# Side-chain substitutions in a minibinder against a DUF2283 protein

The target is a bacterial DUF2283 domain-containing protein.

Target sequence: MDAISILQKSEQVSWDYDDEADVLYVSIGEPLPAVGVDIGDGMVLRYDETHNALVGLTVVGLRARLQQELNPTKG

Starting minibinder sequence: MEKLYKFIFKVKSVKEKRKIYIVLHLEISKEGIKLKSLYFDKKNRIFYANIYTEDLNKLLRILKKYGIKYEKIEELKQ

Modelled complex:
């Protein structure tokens, strides 16, 4: 199953932003046991190795990272 | 053999909430432990987590390492 078929198999993408925690949680399809893969910049891919399926994306510190870019302080 | 466990975590602070997100979405994966679902009940400030692992003691050591205490743990039948 190629990457396009994986995305087509999941026709629904939903997300929830937890404002208190500053975490964006994107879900693709049904909840399945998955591992997180750190891809940098606070982003974690949620991957189901058993079915070779991408099941989500988690972004940690979204607002904080944007604020840091608006107010860059040179260390 | 991997088994499915339901964890309940009471959240007492914003820092603890964010730590639970990071640990369950990323840190447990470094040891091959899989997260099935994570739900936050805003009214009661409780996380419900379904976690799939063959080694519960390893999972508990990770939680202890990050100072995460659960209120309840239950093995779910598959």
């Amino acid at each position: 199953m190629d990457a396009i078929s994986i995305l087509q198999k999941s026709e629904q993408v939903s997300w929830d932003y937890d404002d208190e925690a500053d975490v964006l949680y994107v879900s693709i399809g049904e909840p399945l046991p998955a591992v997180g893969v750190d891809i940098g910049d606070g982003m974690v891919l949620r991957y189901d190795e058993t079915h070779n399926a991408l099941v989500g994306l988690t972004v940690v510190g979204l607002r904080a990272r944007l604020q840091q870019e608006l107010n860059p302080t040179k260390g | 053999m991997e088994k499915l466990y339901k964890f309940i975590f009471k959240v007492k602070s914003v820092k603890e909430k964010r730590k639970i997100y990071i640990v369950l979405h990323l840190e447990i994966s470094k040891e091959g432990i899989k997260l099935k679902s994570l739900y936050f009940d805003k009214k009661n400030r409780i996380f419900y987590a379904n976690i799939y692992t063959e080694d519960l003691n390893k999972l508990l050591r990770i939680l202890k390492k990050y100072g995460i205490k659960y209120e309840k743990i239950e093995e779910l039948k598959q």

Every structure and binding effect described here is predicted by computation rather than measured.

## 1. Ser29→Arg

The starting sequence is the first working design. Its Ser29, in helix 1, rests against target Val35 and Gly36 and hydrogen-bonds to the Gly36 backbone. Substituting arginine is predicted to destabilize the complex severely. The candidate cannot be placed reliably on the target, perhaps because a long side chain does not fit where serine approaches the backbone so closely. Ser29 stays.

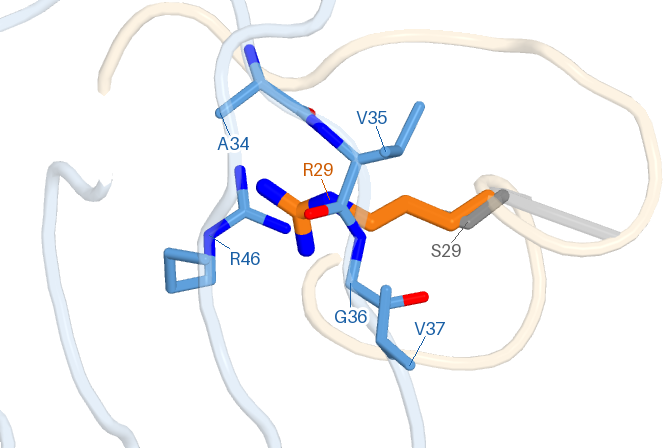
Ser29→Arg laid onto the earlier pose, with the old side chain gray, the new one orange, and target residues including Val35 and Gly36 blue. These views use one predicted model apiece and draw its polar contacts as dashes; the discussion ignores those that don't recur across predictions.

## 2. Tyr52→Phe

Binder Tyr52, in strand 3, lies against target Pro33. With phenylalanine in its place, the modelled interface improves. The ring still meets Pro33 and only the hydroxyl is gone, so the contacts do not explain the gain. Phe52 enters the working design.

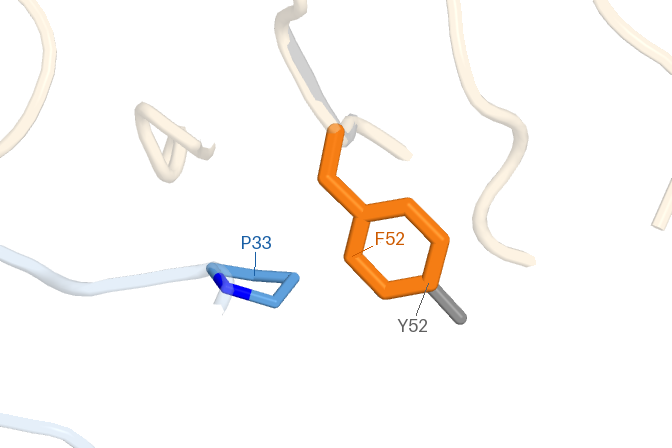
Tyr52→Phe beside target Pro33.

## 3. Ser29→Leu

This candidate puts leucine in place of the binder serine that touches target Val35 and bonds to the backbone of Gly36. The substitution is expected to reduce affinity sharply, and no dependable bound arrangement emerges. Leucine is uncharged, so arginine's charge is unlikely to be the whole problem here. Both residues add bulk and remove the hydroxyl. The working design keeps serine.

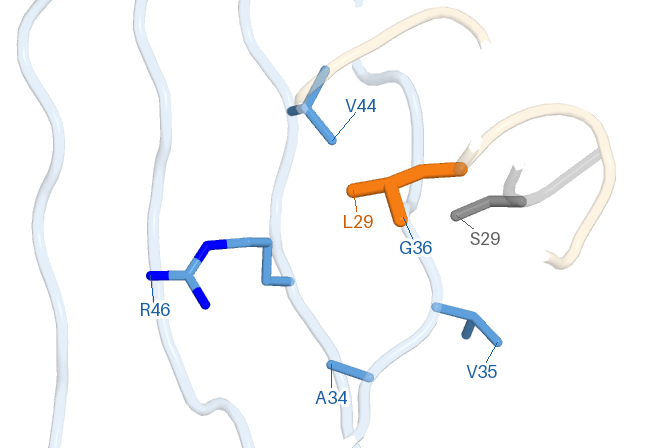
Ser29→Leu among target residues including Val35, Gly36 and Val44.

## 4. Leu26→Lys

Binder Leu26, in helix 1, contacts target Asp38 and Val44. Lysine at this position is predicted to stabilize the complex.

Lys26 keeps both contacts and adds a salt bridge to Asp38. It probably suits this mixed surface because its hydrocarbon stem can lie against valine while its charged tip pairs with aspartate. Elsewhere, binder Arg18 gains a hydrogen bond to the backbone of target Glu20, binder Lys34 gains a salt bridge to target Glu49, and binder Ile22 loses contact with target Val60. Lys26 is carried forward.

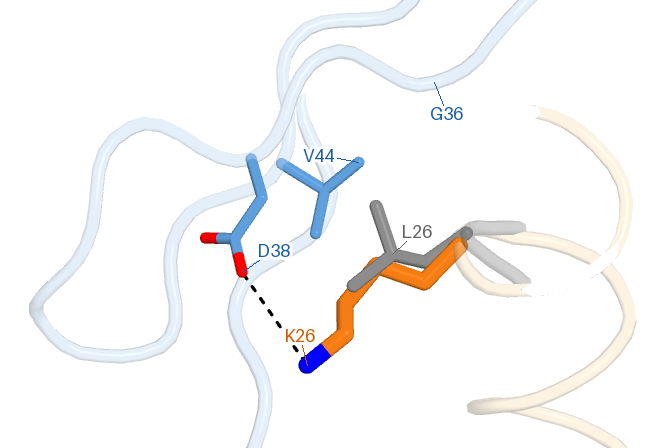
Leu26→Lys with target Gly36, Asp38 and Val44.

## 5. Arg45→Tyr

From binder strand 3, Arg45 forms a salt bridge with target Glu20. Substituting tyrosine leaves predicted affinity about the same. Tyr45 leans against Glu20 and hydrogen-bonds to it, which may compensate for the lost charge pair. The working design retains arginine.

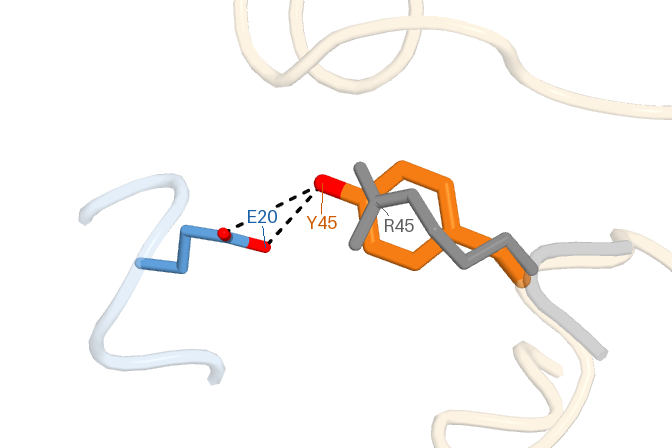
Arg45→Tyr beside target Glu20.

## 6. Phe52→Asp

Aspartate replaces binder Phe52, whose ring touches target Pro33. The modelled interface neither improves nor deteriorates appreciably. Asp52 also contacts Pro33 despite being smaller and charged, which suggests that an aromatic ring is not required here. Phe52 remains.

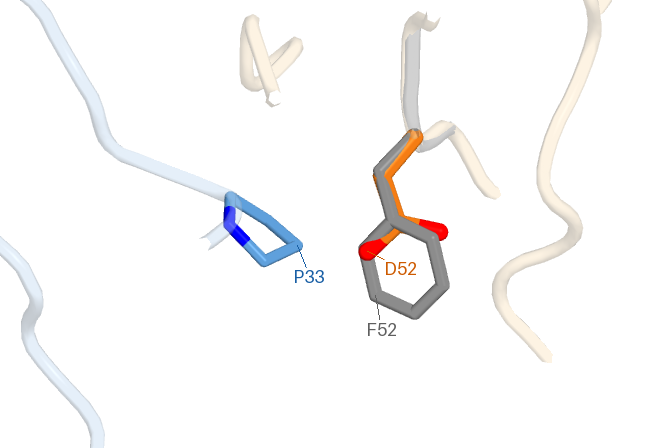
Phe52→Asp next to target Pro33.

## 7. Arg18→Leu

Binder Arg18, in helix 1, hydrogen-bonds to the backbone of target Glu20 and Ala21 and also rests on Ala21. A leucine here is predicted to destabilize the complex greatly, leaving the binder's placement uncertain. Arginine can donate hydrogen bonds to backbone carbonyls, whereas leucine's side chain has no donor and less reach, a likely reason for the loss. Arg18 is kept.

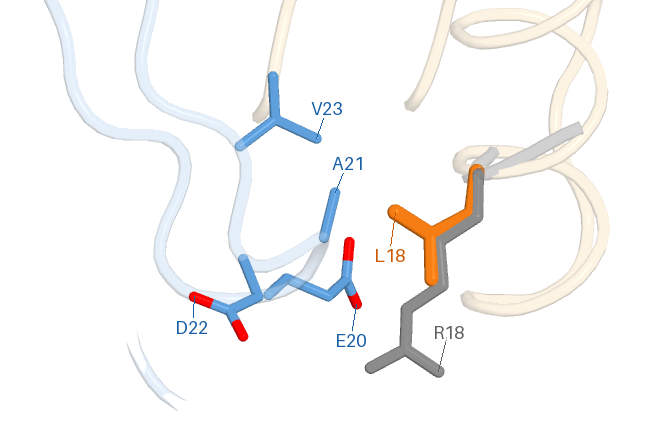
Arg18→Leu superimposed on the earlier pose, with target Glu20, Ala21, Asp22 and Val23.

## 8. Lys26→Tyr

Binder Lys26 touches target Val44 and pairs with target Asp38. When it becomes tyrosine, the modelled interface deteriorates. Tyr26 still touches Asp38, but the salt bridge and the Val44 contact disappear. Binder Arg18 also loses its bond to the target Glu20 backbone, and binder Leu35 its packing against target Arg46. A rigid, neutral ring seems less able to serve both an acidic and a nonpolar neighbor, and lysine stays.

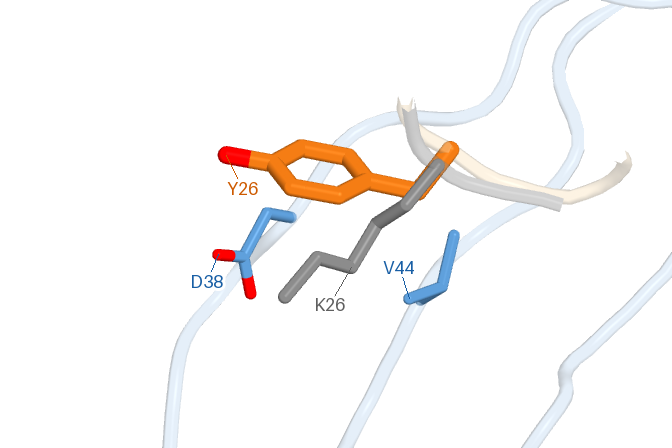
Lys26→Tyr with target Asp38 and Val44.

## 9. Ile33→Met

Ile33 sits in a binder loop and only grazes target Val35. Changing it to methionine is expected to reduce affinity by a wide margin. Met33 makes no persistent target contact, and binder Leu35 no longer packs against target Arg46. These small changes do not account for so large an effect, although the branched isoleucine might help shape the loop leading into strand 2. The candidate is set aside.

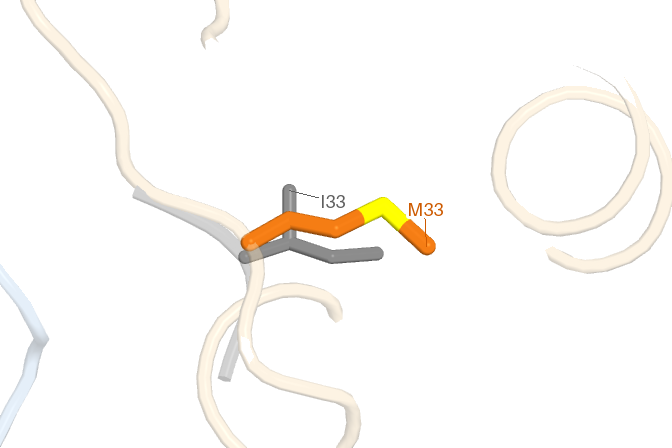
Ile33→Met, with no target residue near enough to be drawn.

## 10. Arg45→Leu

This candidate exchanges binder Arg45, a salt-bridge partner of target Glu20, for leucine. The substitution is predicted to destabilize the complex. Leu45 has no lasting contact with the target. Unlike arginine or tyrosine, it offers the glutamate no polar group, which probably explains the difference. The working design is unchanged.

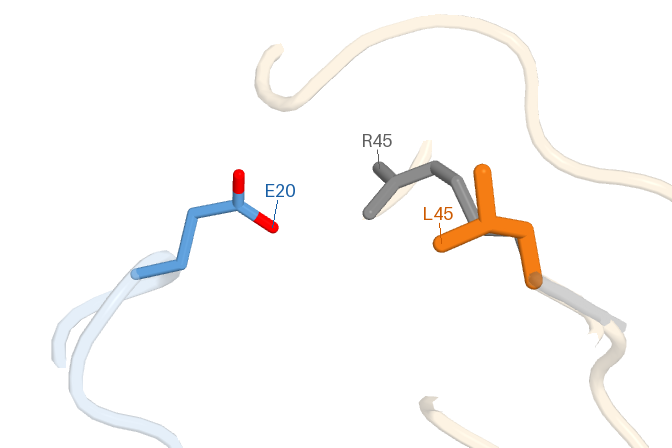
Arg45→Leu near target Glu20.

## 11. His25→Asn

In the working design, His25 of helix 1 lies against target Arg46 and Thr58. Substituting asparagine is expected to enhance affinity.

Asn25 gives up the Arg46 contact but stays against Thr58 and now hydrogen-bonds to it. Binder Lys34 loses its salt bridge to target Glu49, and binder Leu35 its packing against target Arg46. A compact side chain with a well-placed hydrogen bond apparently outweighs these losses. The result also cautions against blaming earlier setbacks on the Leu35 packing alone. Asn25 joins the working design.

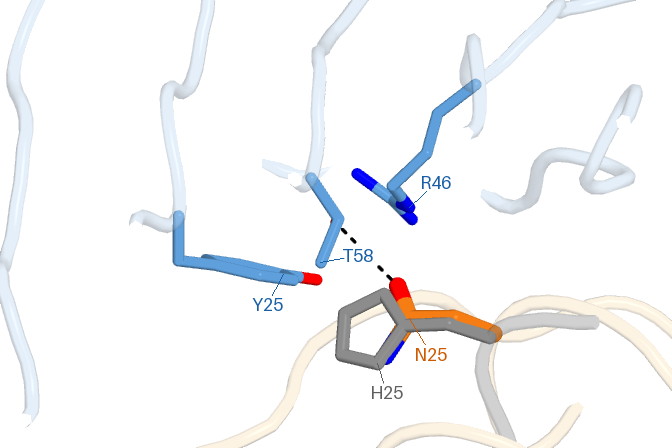
His25→Asn with target Tyr25, Arg46 and Thr58.

## 12. Asn25→Asp

Binder Asn25, hydrogen-bonded to target Thr58, is replaced by its negatively charged counterpart. The predicted stability of the complex is essentially unchanged. Asp25 preserves the Thr58 bond, touches target Val44 and forms a salt bridge with target Arg46, while binder Leu38 meets target Tyr25. However, the backbone of binder Leu35 loses its hydrogen bond to Arg46. That loss, or the cost of stripping water from a charge, may cancel the gains. Asn25 is retained.

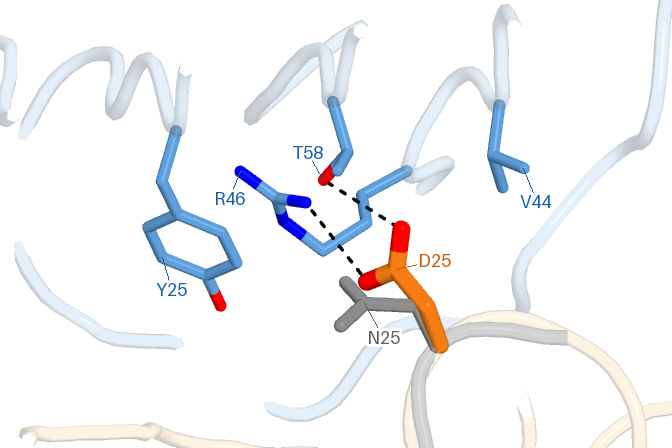
Asn25→Asp among target Tyr25, Val44, Arg46 and Thr58.

## 13. Lys36→Met

Lys36, in binder strand 2, runs along the target loop residues Pro31, Leu32 and Pro33. With methionine here, expected affinity holds steady. Met36 touches the same residues, suggesting that this nonpolar patch uses the length of the side chain more than its charge. The working design keeps lysine.

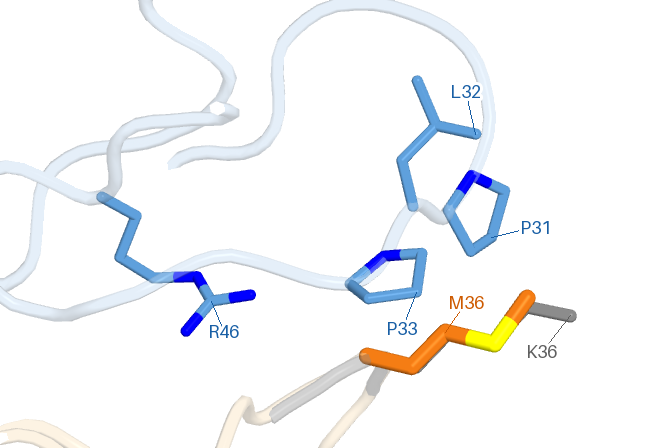
Lys36→Met with target Pro31, Leu32, Pro33 and Arg46.

## 14. Ser29→Gln

Glutamine takes the place of binder Ser29, which sits against target Val35 and Gly36 and bonds to the latter's backbone. The modelled interface deteriorates drastically, and no trustworthy binding mode is found. Glutamine can form hydrogen bonds yet shares the fate of arginine and leucine, pointing to size as the likely common problem. Serine stays.

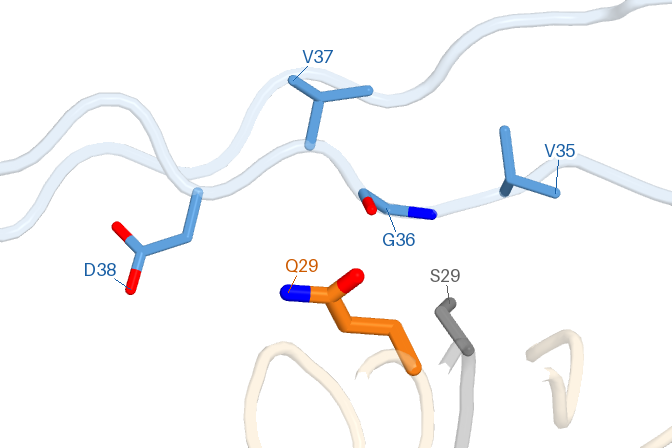
Ser29→Gln alongside target Val35, Gly36, Val37 and Asp38.

## 15. Arg45→Ala

Binder Arg45, which pairs with target Glu20, is shortened to alanine. This candidate is expected to have reduced affinity. Ala45 makes no consistent target contact, although binder Ile22 regains its contact with target Val60. Together with the leucine and tyrosine results, this implies that position 45 contributes through a polar interaction with Glu20. Arg45 remains.

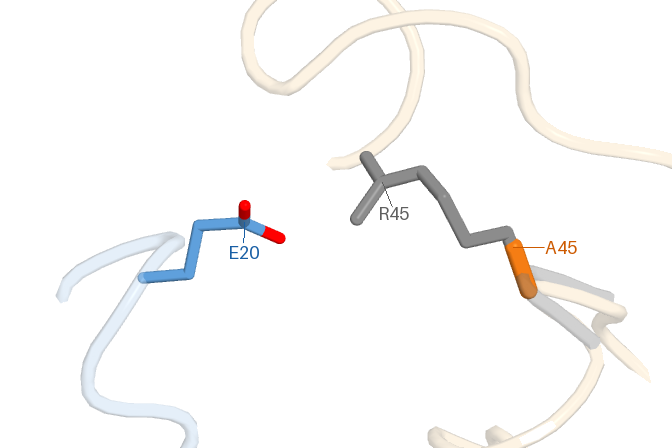
Arg45→Ala near target Glu20.

## 16. Tyr21→Gln

Binder Tyr21, in helix 1, hydrogen-bonds to target Asp18 and lies across target Asp18, Ala21 and Val23. Substituting glutamine is predicted to destabilize the complex strongly. The bound structure is too uncertain to assign new contacts. Tyrosine combines a broad, rigid surface with a hydroxyl at its tip, and a flexible amide probably cannot replace both. Tyr21 is kept.

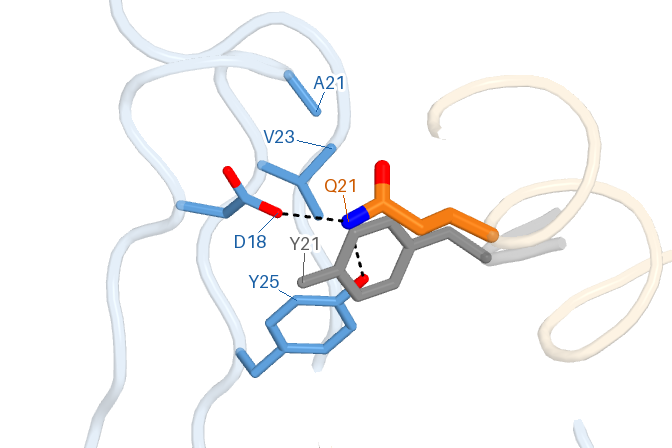
Tyr21→Gln with target Asp18, Ala21, Val23 and Tyr25.

## The resulting design

The best design is candidate 11, which carries Tyr52→Phe, Leu26→Lys and His25→Asn. Its interface is modelled with confidence, and it is predicted to be a large improvement on the start.

Final sequence: MEKLYKFIFKVKSVKEKRKIYIVLNKEISKEGIKLKSLYFDKKNRIFYANIFTEDLNKLLRILKKYGIKYEKIEELKQ

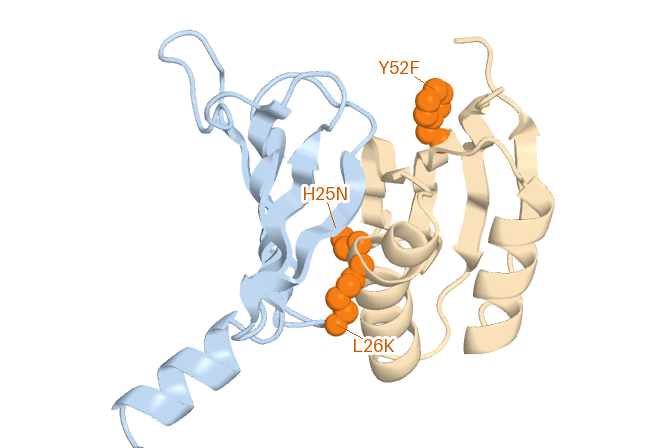
The final complex, with the target pale blue, the binder pale orange and the side chains that differ from the start as orange spheres.

## What this target wants from a binder

The predictions favor a binder whose helix 1 closely matches the target's polar groups. They prefer arginine at 18 to bond to the backbone around target Ala21, tyrosine at 21 to reach target Asp18 and cover Val23, and a small serine at 29 against target Gly36. Binder position 25 suits a short hydrogen-bonding residue, asparagine or aspartate, facing target Thr58. Position 26 suits lysine, spanning target Val44 and Asp38.

Outside the helix, they favor isoleucine at binder position 33, for unclear reasons, and a long polar residue at 45, arginine or tyrosine, for target Glu20. Binder positions 36 and 52, near target Pro33, are more tolerant, though phenylalanine is preferred to tyrosine at 52. The final model also retains salt bridges from binder Lys17 to target Asp18 and Glu20, and backbone pairing between binder Leu35 and target Ala34, but no candidate tests those positions.

The changes to avoid, on these predictions, are bulk at binder position 29, nonpolar replacements at 18 or 45, glutamine at 21, tyrosine at 26 and methionine at 33.